Mutating an antibody Fv against a bacterial monooxygenase

The target was a bacterial antibiotic biosynthesis monooxygenase: MEKFALLARVEAKAGKEKEVLEFLKSALPLAEAEPDTVRWYALQLGPSTFGIFDTFETEAGRAAHLNGKIAEALMANAAELLATAPVIEQVELLAIK

The starting Fv, with its heavy chain (HC) and light chain (LC) each numbered sequentially: VH: QVQLVQSGAEVKKPGSSVKVSCKASGYSFTRQLFHWVRQAPGQGLEWIGVIIPGNGYTAYNQKFKGRATITADKSTSTAYMELSSLRSEDTAVYYCAREPLEVTNGDDYFDVWGQGTLVTVSS VL: QIQLTQSPSSLSASVGDRVTITCSASSSNNLNYWYQQKPGKAPKAWIYKASNLASGVPSRFSGSGSGTDYTLTISSLQPEDFATYYCQQSFLLSTTFGGGTKVEIK

Computed backbone of the complex, before any changes:
């Protein structure tokens, strides 16, 4: 039963929108390999606004994702791809279906 | 301790194929990424590709796409790299290397390497 | 695709010299790494994430850089430091090695 999530929002630099989209789509195989990540969604919220929403049963699973290859690559490439630092919020899920 | 043990040296003729194995021990096989890297005599390191054993996804250096096939067998904890249509310039030591899927203390590099497998392609 | 240019391709220096090796990347990120390789041996991780020493690496080694330009420095070269040093940069599933710098002790 999922109890925890991460909500990340990223804003692409002008002219880098395709690169951010491709980064997020290319990360799916790594997300699928994470044993403690229950669901993982790559999101587009607007022409230059993207996000990730993912869910976990435990805080330890959430921490493992934050220490994973996806988070590492996002932070390492933020200066080249993103207009501002990623906004990452830790979430407790109040209800799920 | 994680160890990677590779199959032995091979001598191959041009036009044939070679399949090198890399058996992993001491860590969960599906919680790792396995890379293949080669080094021709006197030359630098050349990345061939990677596999995620947990879901079977692969990525390749474009130079080798179409000739290299990387696979994994979870039941034996073994990764494989097969290179087809061999040429003399494929003569090299082939290494497997792993990196952990989850990083602890920021150590997300190729921390364990196999001993290398010499593949010699000659007529 | 990441392209790495490593310089110099080789150098000779005396014991005690300060040695600097550079790596220029086509992409700006902090996932830059260095490996040491001695003849007949597999490479060993040496520096990770630009500036962190791998376990067992002597403190005379340091790494620096950000963006596209990275360096490996040996503050006082020792006889056991002769080797080839490779920079590496990663992007998700992909990686690239630099051409290598061979360090020879006079």
């Amino acid at each position: 039963m999922e109890k925890f999530a991460l909500l990340a929002r990223v804003e692409a630099k002008a002219g880098k929108e395709k690169e951010v989209l491709e980064f997020l789509k290319s990360a799916l195989p790594l997300a699928e390999a994470e044993p403690d990540t229950v669901r993982w969604y790559a999101l587009q919220l607007g022409p230059s606004t993207f996000g990730i929403f993912d869910t976990f049963e435990t805080e330890a699973g959430r921490a493992a994702h934050l220490n994973g290859k996806i988070a590492e690559a996002l932070m390492a490439n933020a200066a080249e791809l993103l207009a501002t630092a990623p906004v990452i919020e830790q979430v407790e899920l109040l209800a799920i279906k | 301790q994680v160890q990677l043990v590779q199959s032995g040296a091979e001598v191959k003729k041009p036009g044939s194929s070679v399949k090198v194995s890399c058996k992993a021990s001491g860590y969960s096989f599906t919680r790792q990424l396995f890379h293949w890297v080669r080094q021709a005599p006197g030359q630098g390191l050349e990345w061939i590709g990677v596999i995620i054993p947990g879901n079977g996804y692969t990525a390749y250096n474009q130079k080798f796409k179409g000739r290299a096939t990387i696979t994994a067998d979870k039941s034996t904890s073994t990764a494989y790299m097969e290179l087809s249509s061999l040429r003399s310039e494929d003569t090299a030591v082939y290494y497997c290397a792993r990196e952990p899927l989850e990083v602890t203390n920021g150590d997300d590099y190729f921390d364990v390497w196999g001993q290398g497998t010499l593949v010699t392609v000659s007529s | 695709q990441i392209q790495l240019t490593q310089s110099p391709s080789s150098l000779s220096a005396s014991v005690g010299d300060r040695v600097t090796i550079t790596c220029s990347a086509s992409s700006s990120n902090n996932l830059n790494y260095w490996y040491q390789q001695k003849p007949g041996k597999a490479p060993k991780a040496w520096i990770y994430k630009a500036s962190n020493l791998a376990s067992g690496v002597p403190s005379r080694f340091s790494g620096s850089g950000s963006g596209t330009d990275y360096t490996l420095t040996i503050s006082s070269l020792q006889p056991e430091d002769f080797a080839t040093y490779y920079c590496q940069q990663s992007f998700l599933l992909s990686t690239t090695f630099g051409g290598g710098t061979k360090v020879e002790i006079k």

Nothing was tested at the bench, and all structures and effects on binding are computed predictions.

1. The first mutant combined HC I52V with LC S27D/L31K. HC Ile52 had rested against target Pro29, Leu30 and Ala33, LC Ser27 had grazed target Glu80, and LC Leu31 had covered target Glu72 and Ala76. The mutant was a poorer predicted binder, so the starting design remained the current lead. HC Val52 met target Ala33 and Pro35, while LC Asp27 found no lasting partner. LC Lys31 formed a salt bridge with target Glu72, which perhaps could not repay the lost nonpolar packing.

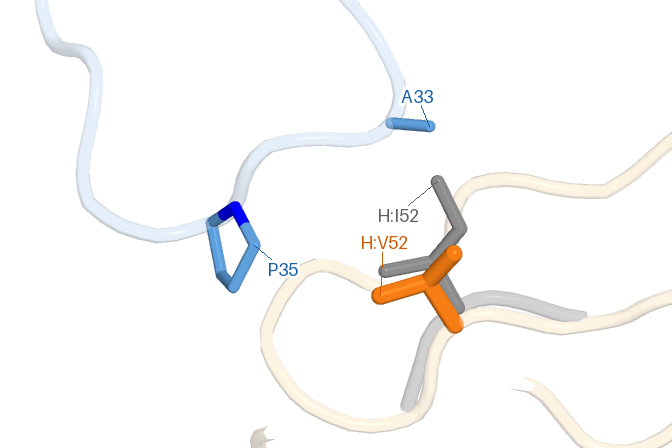
HC I52V near target Ala33 and Pro35, with the old binder overlaid on the new pose (old side chain gray, new orange, target blue). In every panel, a dashed line is a polar contact in that particular model; only those that persist from model to model count as bonds in the text.

2. Next came HC E102Q with LC S90E/L93I. HC Glu102 had touched target Ala64, LC Leu93 had touched target Leu30, and LC Ser90 had lacked a regular contact. Together the mutations were predicted to stabilize the complex, and all were carried forward. HC Gln102 added a hydrogen bond to the backbone of target Ala64, plausibly because an amide can donate one where a carboxylate cannot. LC Glu90 paired with target Lys69, though near the like-charged Glu72, and LC Ile93 stayed on target Leu30. No single mutation could be credited.

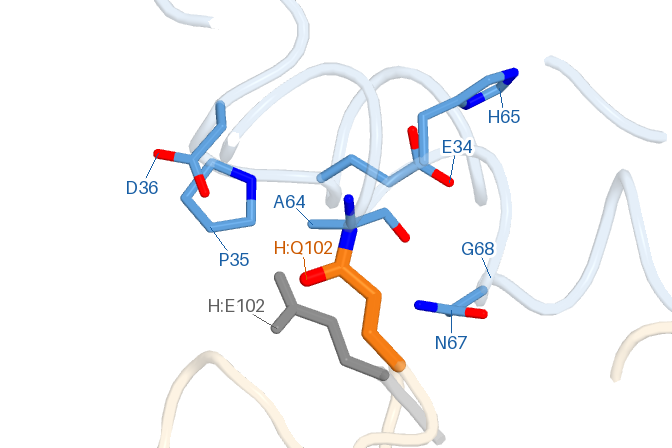
HC E102Q among target residues including Glu34, Ala64 and Gly68.

3. HC I52G was joined by LC S28Y/L31N. In the current lead, HC Ile52 lay against target Ala33, LC Ser28 hydrogen-bonded to target Glu80, and LC Leu31 sat on target Glu72 and Ala76. The result was a poorer predicted binder and was set aside. LC Tyr28 leaned on target Glu80 without the hydrogen bond, HC Gly52 and LC Asn31 only brushed the old partners, and HC Asn55 and HC Gln102 lost their bonds to the target backbone. Removing two hydrophobic side chains probably loosened the fit.

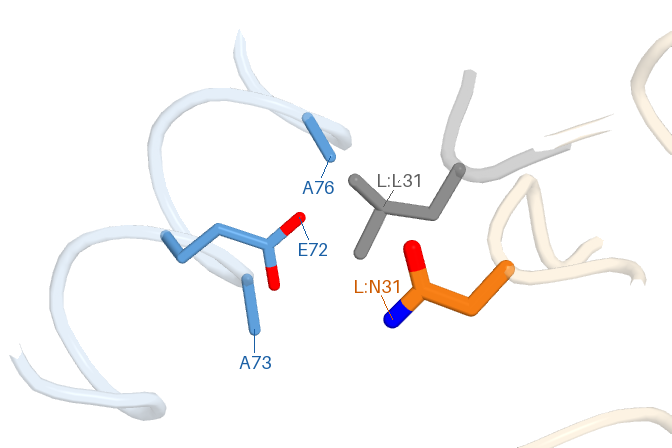
LC L31N beside target Glu72, Ala73 and Ala76.

4. LC N29H/E90D/L92H altered only the light chain. LC Asn29 had skimmed target Asn77, LC Glu90 had paired with target Lys69, and LC Leu92 had nestled against target Phe23, Ser26 and Leu30. The set was predicted to destabilize the complex greatly and was dropped. LC His29 gained a hydrogen bond to target Asn77, and LC Asp90 kept the salt bridge. LC His92 contacted target Phe23, Leu30 and Ala73, and its backbone bonded to target Lys69. A polar ring in this hydrophobic patch was a likely cost.

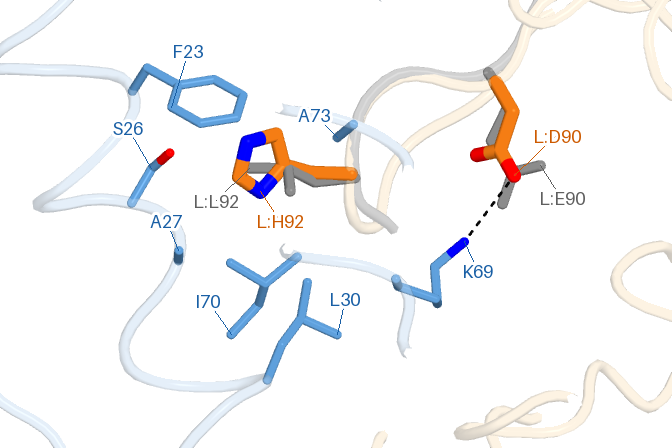
LC E90D/L92H with target Phe23, Leu30, Lys69, Ala73 and their neighbors.

5. HC N55F/V103G and LC S28V replaced three hydrogen-bonding residues. HC Asn55 had bonded to the backbone of target Pro29, HC Val103 backbone to backbone with target Asn67, and LC Ser28 to target Glu80. This mutant was a far poorer predicted binder, and the current lead stood. HC Phe55 lay on target Glu32 and Ala33, LC Val28 touched target Glu80, and HC Gly103 made no stable contact. The new packing apparently did not make up for the lost bonds, and glycine may have left CDR-H3 too flexible.

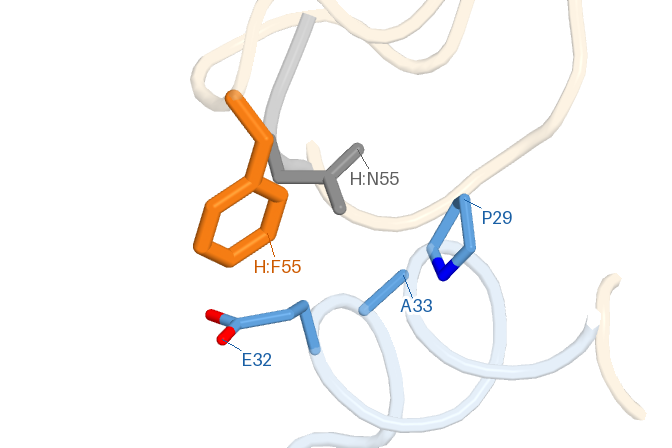
HC N55F next to target Pro29, Glu32 and Ala33.

6. Before HC S28T/Y57H/V103Y, HC Ser28 had no consistent partner, HC Tyr57 lay on target Pro29, and HC Val103 held its backbone bond to target Asn67. Predicted binding was about the same, and the mutations were not adopted. HC Thr28 remained unengaged, and HC His57 stayed on the proline. HC Tyr103 kept the backbone bond while adding packing and a hydrogen bond with target Glu72. Losses elsewhere, including the bond from LC Ser28 to target Glu80, may have offset that gain.

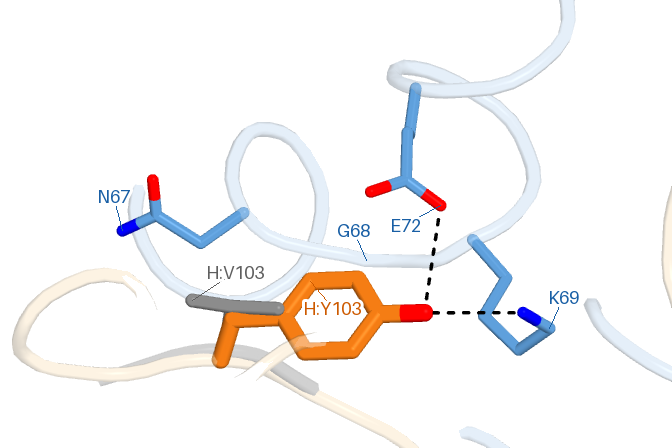
HC V103Y with target Asn67, Gly68, Lys69 and Glu72.

7. HC Y57N came with LC Y33W/L92R. HC Tyr57 had covered target Pro29, LC Tyr33 had just reached target Glu72, and LC Leu92 had sat against target Phe23, Ser26 and Leu30. A much poorer predicted binder resulted and was discarded. It could not be placed reliably on the target, so no new contacts were available to explain the outcome. On chemical grounds, a charged arginine facing a hydrophobic patch was one suspect.

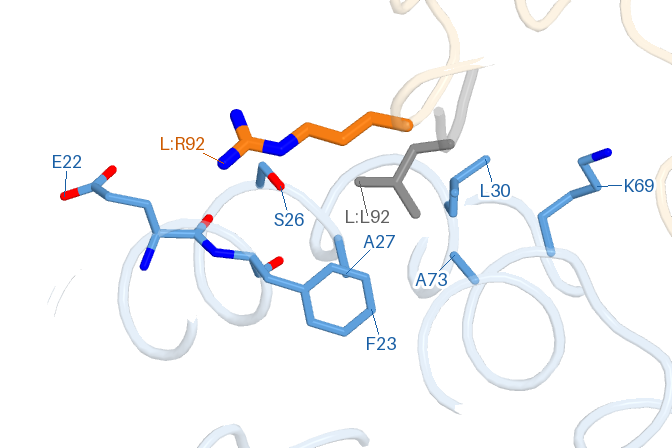
LC L92R overlaid on the earlier design's pose, near target Phe23, Ser26 and Leu30.

8. HC G54A/Y57H/V103Y shared two mutations with mutant 6. HC Gly54 had made no lasting contact, while HC Tyr57 touched target Pro29 and HC Val103 bonded to target Asn67. The combination was predicted to stabilize the complex and became the current lead. HC Ala54 reached target Ala33, and HC His57 kept the proline contact. HC Tyr103 retained the backbone bond, lay along target Asn67, Lys69 and Glu72, and hydrogen-bonded to the last two. Since mutant 6 differed only in carrying HC S28T instead of HC G54A, the added methyl group probably helped, at least in this company.

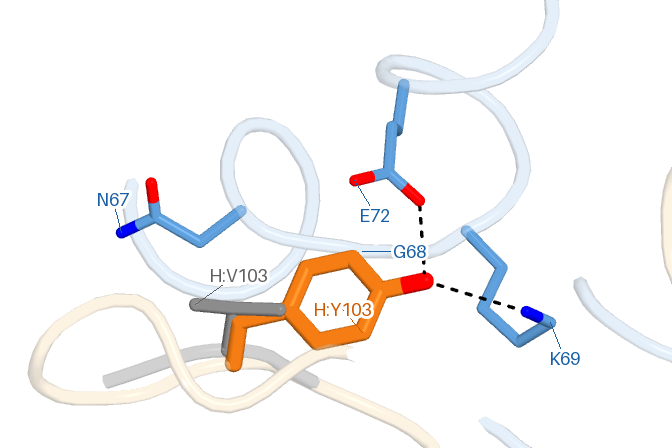
HC V103Y alongside target Asn67, Gly68, Lys69 and Glu72.

9. HC Y109A and LC S94Y/T95W changed three residues in CDR-H3 and CDR-L3, none of which had been in regular contact with the target. The mutant was a better predicted binder and took over as the current lead. The new side chains did not engage the target either, while HC Arg31 left target Pro35 and HC Asn55 lost a hydrogen bond to target Glu32. The contacts therefore did not explain the gain, although a change in loop shape or chain pairing was possible.

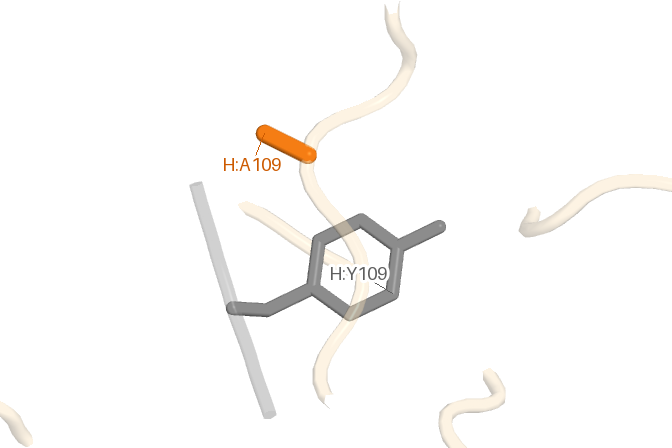
HC Y109A, with the old binder overlaid on the new pose and no target residue near enough to draw.

10. HC A54G/H57Y/Y103K followed. HC Ala54 had touched target Ala33, HC His57 had touched target Pro29, and HC Tyr103 had engaged target Asn67 and Glu72. These mutations were predicted to destabilize the complex and were not kept. HC Tyr57 still met the proline, but HC Gly54 lost its partner. HC Lys103 preserved only the backbone bond, forming no salt bridge with target Glu72 despite its opposite charge. Loss of the methyl group, the aromatic ring or both was the likely cause.

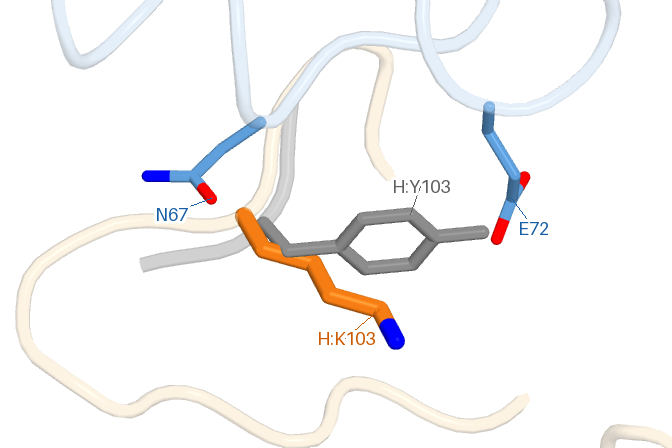
HC Y103K near target Asn67 and Glu72.

11. HC L33P/Y103A was paired with LC I93L. HC Leu33 had pressed against target Lys69, HC Tyr103 had bonded to target Asn67 and Glu72, and LC Ile93 had contacted target Leu30. The mutant was a far poorer predicted binder than the current lead, which stayed. LC Leu93 preserved its contact, but HC Pro33 hardly reached the lysine, and HC Ala103 lost even the backbone bond. Shrinking both heavy-chain side chains probably stripped away useful packing, and proline may also have distorted CDR-H1.

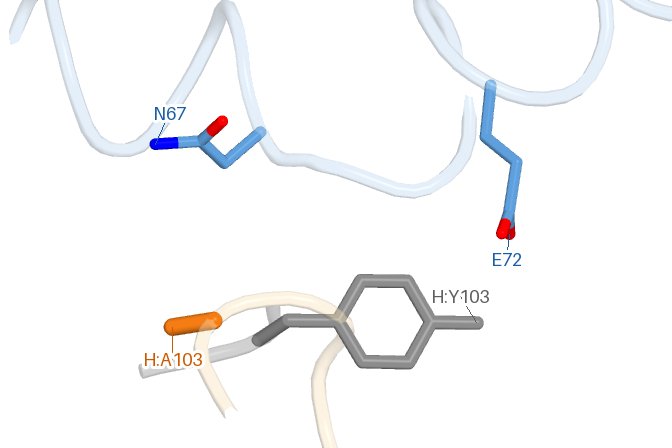
HC Y103A near target Asn67 and Glu72.

12. The next mutant carried HC H57F/L101D and LC K49Y. HC His57 had rested on target Pro29 and HC Leu101 on target Ala33 and Glu34, while LC Lys49 had formed a salt bridge with target Glu72. A large destabilization of the complex was predicted, and the set was rejected. HC Phe57 kept the proline contact, but HC Asp101 disengaged, perhaps repelled by target Glu34. LC Tyr49 touched and hydrogen-bonded to target Glu72, whose bond to HC Tyr103 disappeared. Adding a negative charge while removing a positive one probably suited this acidic surface badly.

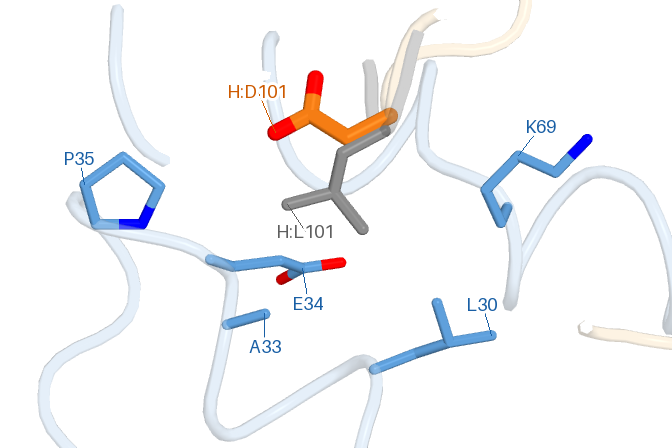
HC L101D among target residues including Ala33, Glu34 and Lys69.

13. HC Y103P was combined with LC N29S/N30Y. HC Tyr103 had held target Asn67 and Glu72, whereas LC Asn29 had only grazed target Ala76 and Asn77, and LC Asn30 target Ala76. This was a much poorer predicted binder and went no further. The new light-chain residues still made only glancing contacts, and HC Pro103 scarcely met target Asn67. Proline has neither a backbone NH nor tyrosine's reach, which made it the likeliest cause.

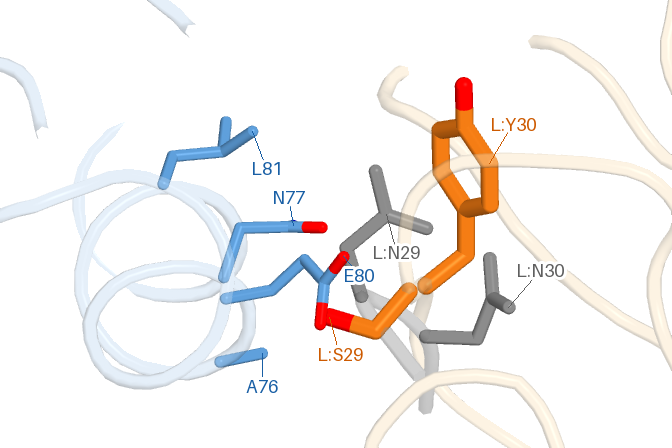
LC N29S/N30Y beside target Ala76, Asn77, Glu80 and Leu81.

14. HC H57Y accompanied LC N29S/E90S. HC His57 had lain on target Pro29, LC Asn29 had skimmed target Ala76 and Asn77, and LC Glu90 had paired with target Lys69. The complex was predicted to be about as stable as before, so the current lead was retained. HC Tyr57 and LC Ser29 reproduced the old contacts, while LC Ser90 gave up the salt bridge. Relief of repulsion from target Glu72, plus a new bond from the LC Leu92 backbone to target Lys69, may have compensated.

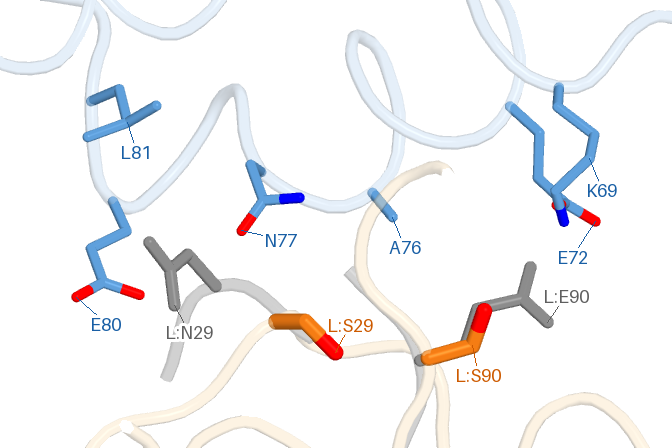
LC N29S/E90S with target residues including Lys69, Glu72, Ala76 and Asn77.

15. HC H57Y/Y103V and LC E90S restored three starting residues. HC His57 had contacted target Pro29, HC Tyr103 target Asn67 and Glu72, and LC Glu90 target Lys69. The reversions were predicted to destabilize the complex and were not adopted. HC Tyr57 and LC Ser90 behaved as in mutant 14, while HC Val103 kept the backbone bond but did not engage target Glu72. Because mutant 14 had tolerated the other two reversions, the missing tyrosine side chain at HC 103 probably accounted for the difference.

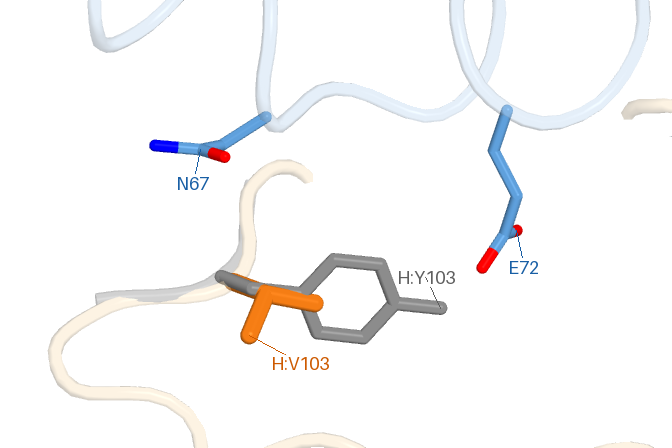
HC Y103V near target Asn67 and Glu72.

16. HC H57Q was tried with LC F91Y/L92W. HC His57 had touched target Pro29, LC Phe91 target Phe23 and Asn77, and LC Leu92 target Phe23, Ser26, Leu30 and Ala73. The mutant was a far poorer predicted binder, leaving the current lead in place. HC Gln57 stayed on the proline, and LC Trp92 additionally reached target Ala27 and Ile70 and hydrogen-bonded to target Ser26. However, LC Tyr91 merely brushed that serine, and HC Ile52 and HC Asn55 lost their hold on target Pro29. The bulkier rings may have pushed the Fv out of register.

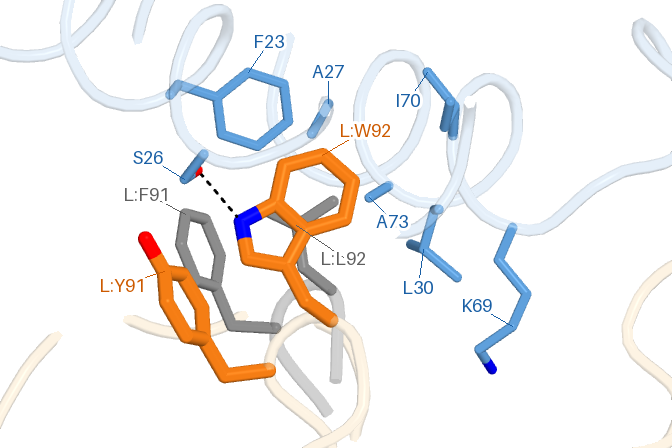
LC F91Y/L92W with target Phe23, Ser26, Leu30, Ile70 and their neighbors.

The best design overall was mutant 9, a far better predicted binder than the start, with a confidently modelled interface. It carried HC G54A/Y57H/E102Q/V103Y/Y109A and LC S90E/L93I/S94Y/T95W, accumulated from mutants 2, 8 and 9.

Its sequence: VH: QVQLVQSGAEVKKPGSSVKVSCKASGYSFTRQLFHWVRQAPGQGLEWIGVIIPANGHTAYNQKFKGRATITADKSTSTAYMELSSLRSEDTAVYYCAREPLQYTNGDDAFDVWGQGTLVTVSS VL: QIQLTQSPSSLSASVGDRVTITCSASSSNNLNYWYQQKPGKAPKAWIYKASNLASGVPSRFSGSGSGTDYTLTISSLQPEDFATYYCQQEFLIYWTFGGGTKVEIK

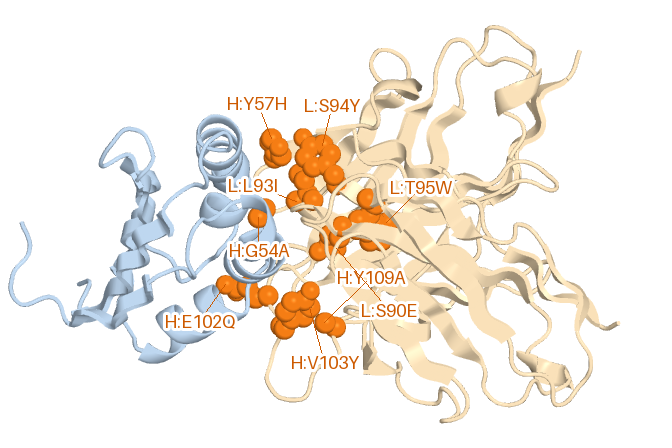
The final complex, with the target pale blue, the binder pale orange and side chains that differ from the start as orange spheres.

The predictions favored closely fitting hydrophobic side chains over target Phe23, Pro29, Leu30 and Ala33. These were Phe91, Leu92 and Ile93 on the LC, and Ile52, Ala54 and Leu101 on the HC. They also favored hydrogen bonds to the target backbone from the amides of HC Asn55 and HC Gln102. At HC 103 they preferred tyrosine, which combined a backbone bond to target Asn67 with a side-chain hold on target Glu72.

The favored design gave each of two target charges both a salt bridge and nonpolar cover: HC Glu99 and HC Leu33 for target Lys69, and LC Lys49 and LC Leu31 for target Glu72. There appeared to be latitude for His or Tyr at HC 57, Asn or Ser at LC 29, and Glu or Ser at LC 90, and a set of mutations outside the contact surface also improved predicted binding.

The predictions disfavored mutants with polar, charged or oversized residues at LC 92, polar residues at LC 31, smaller ones at HC 52, an acid at HC 101, or Gly, Ala or Pro at HC 103. Because mutations always came in groups, each of these single-position preferences remains an inference.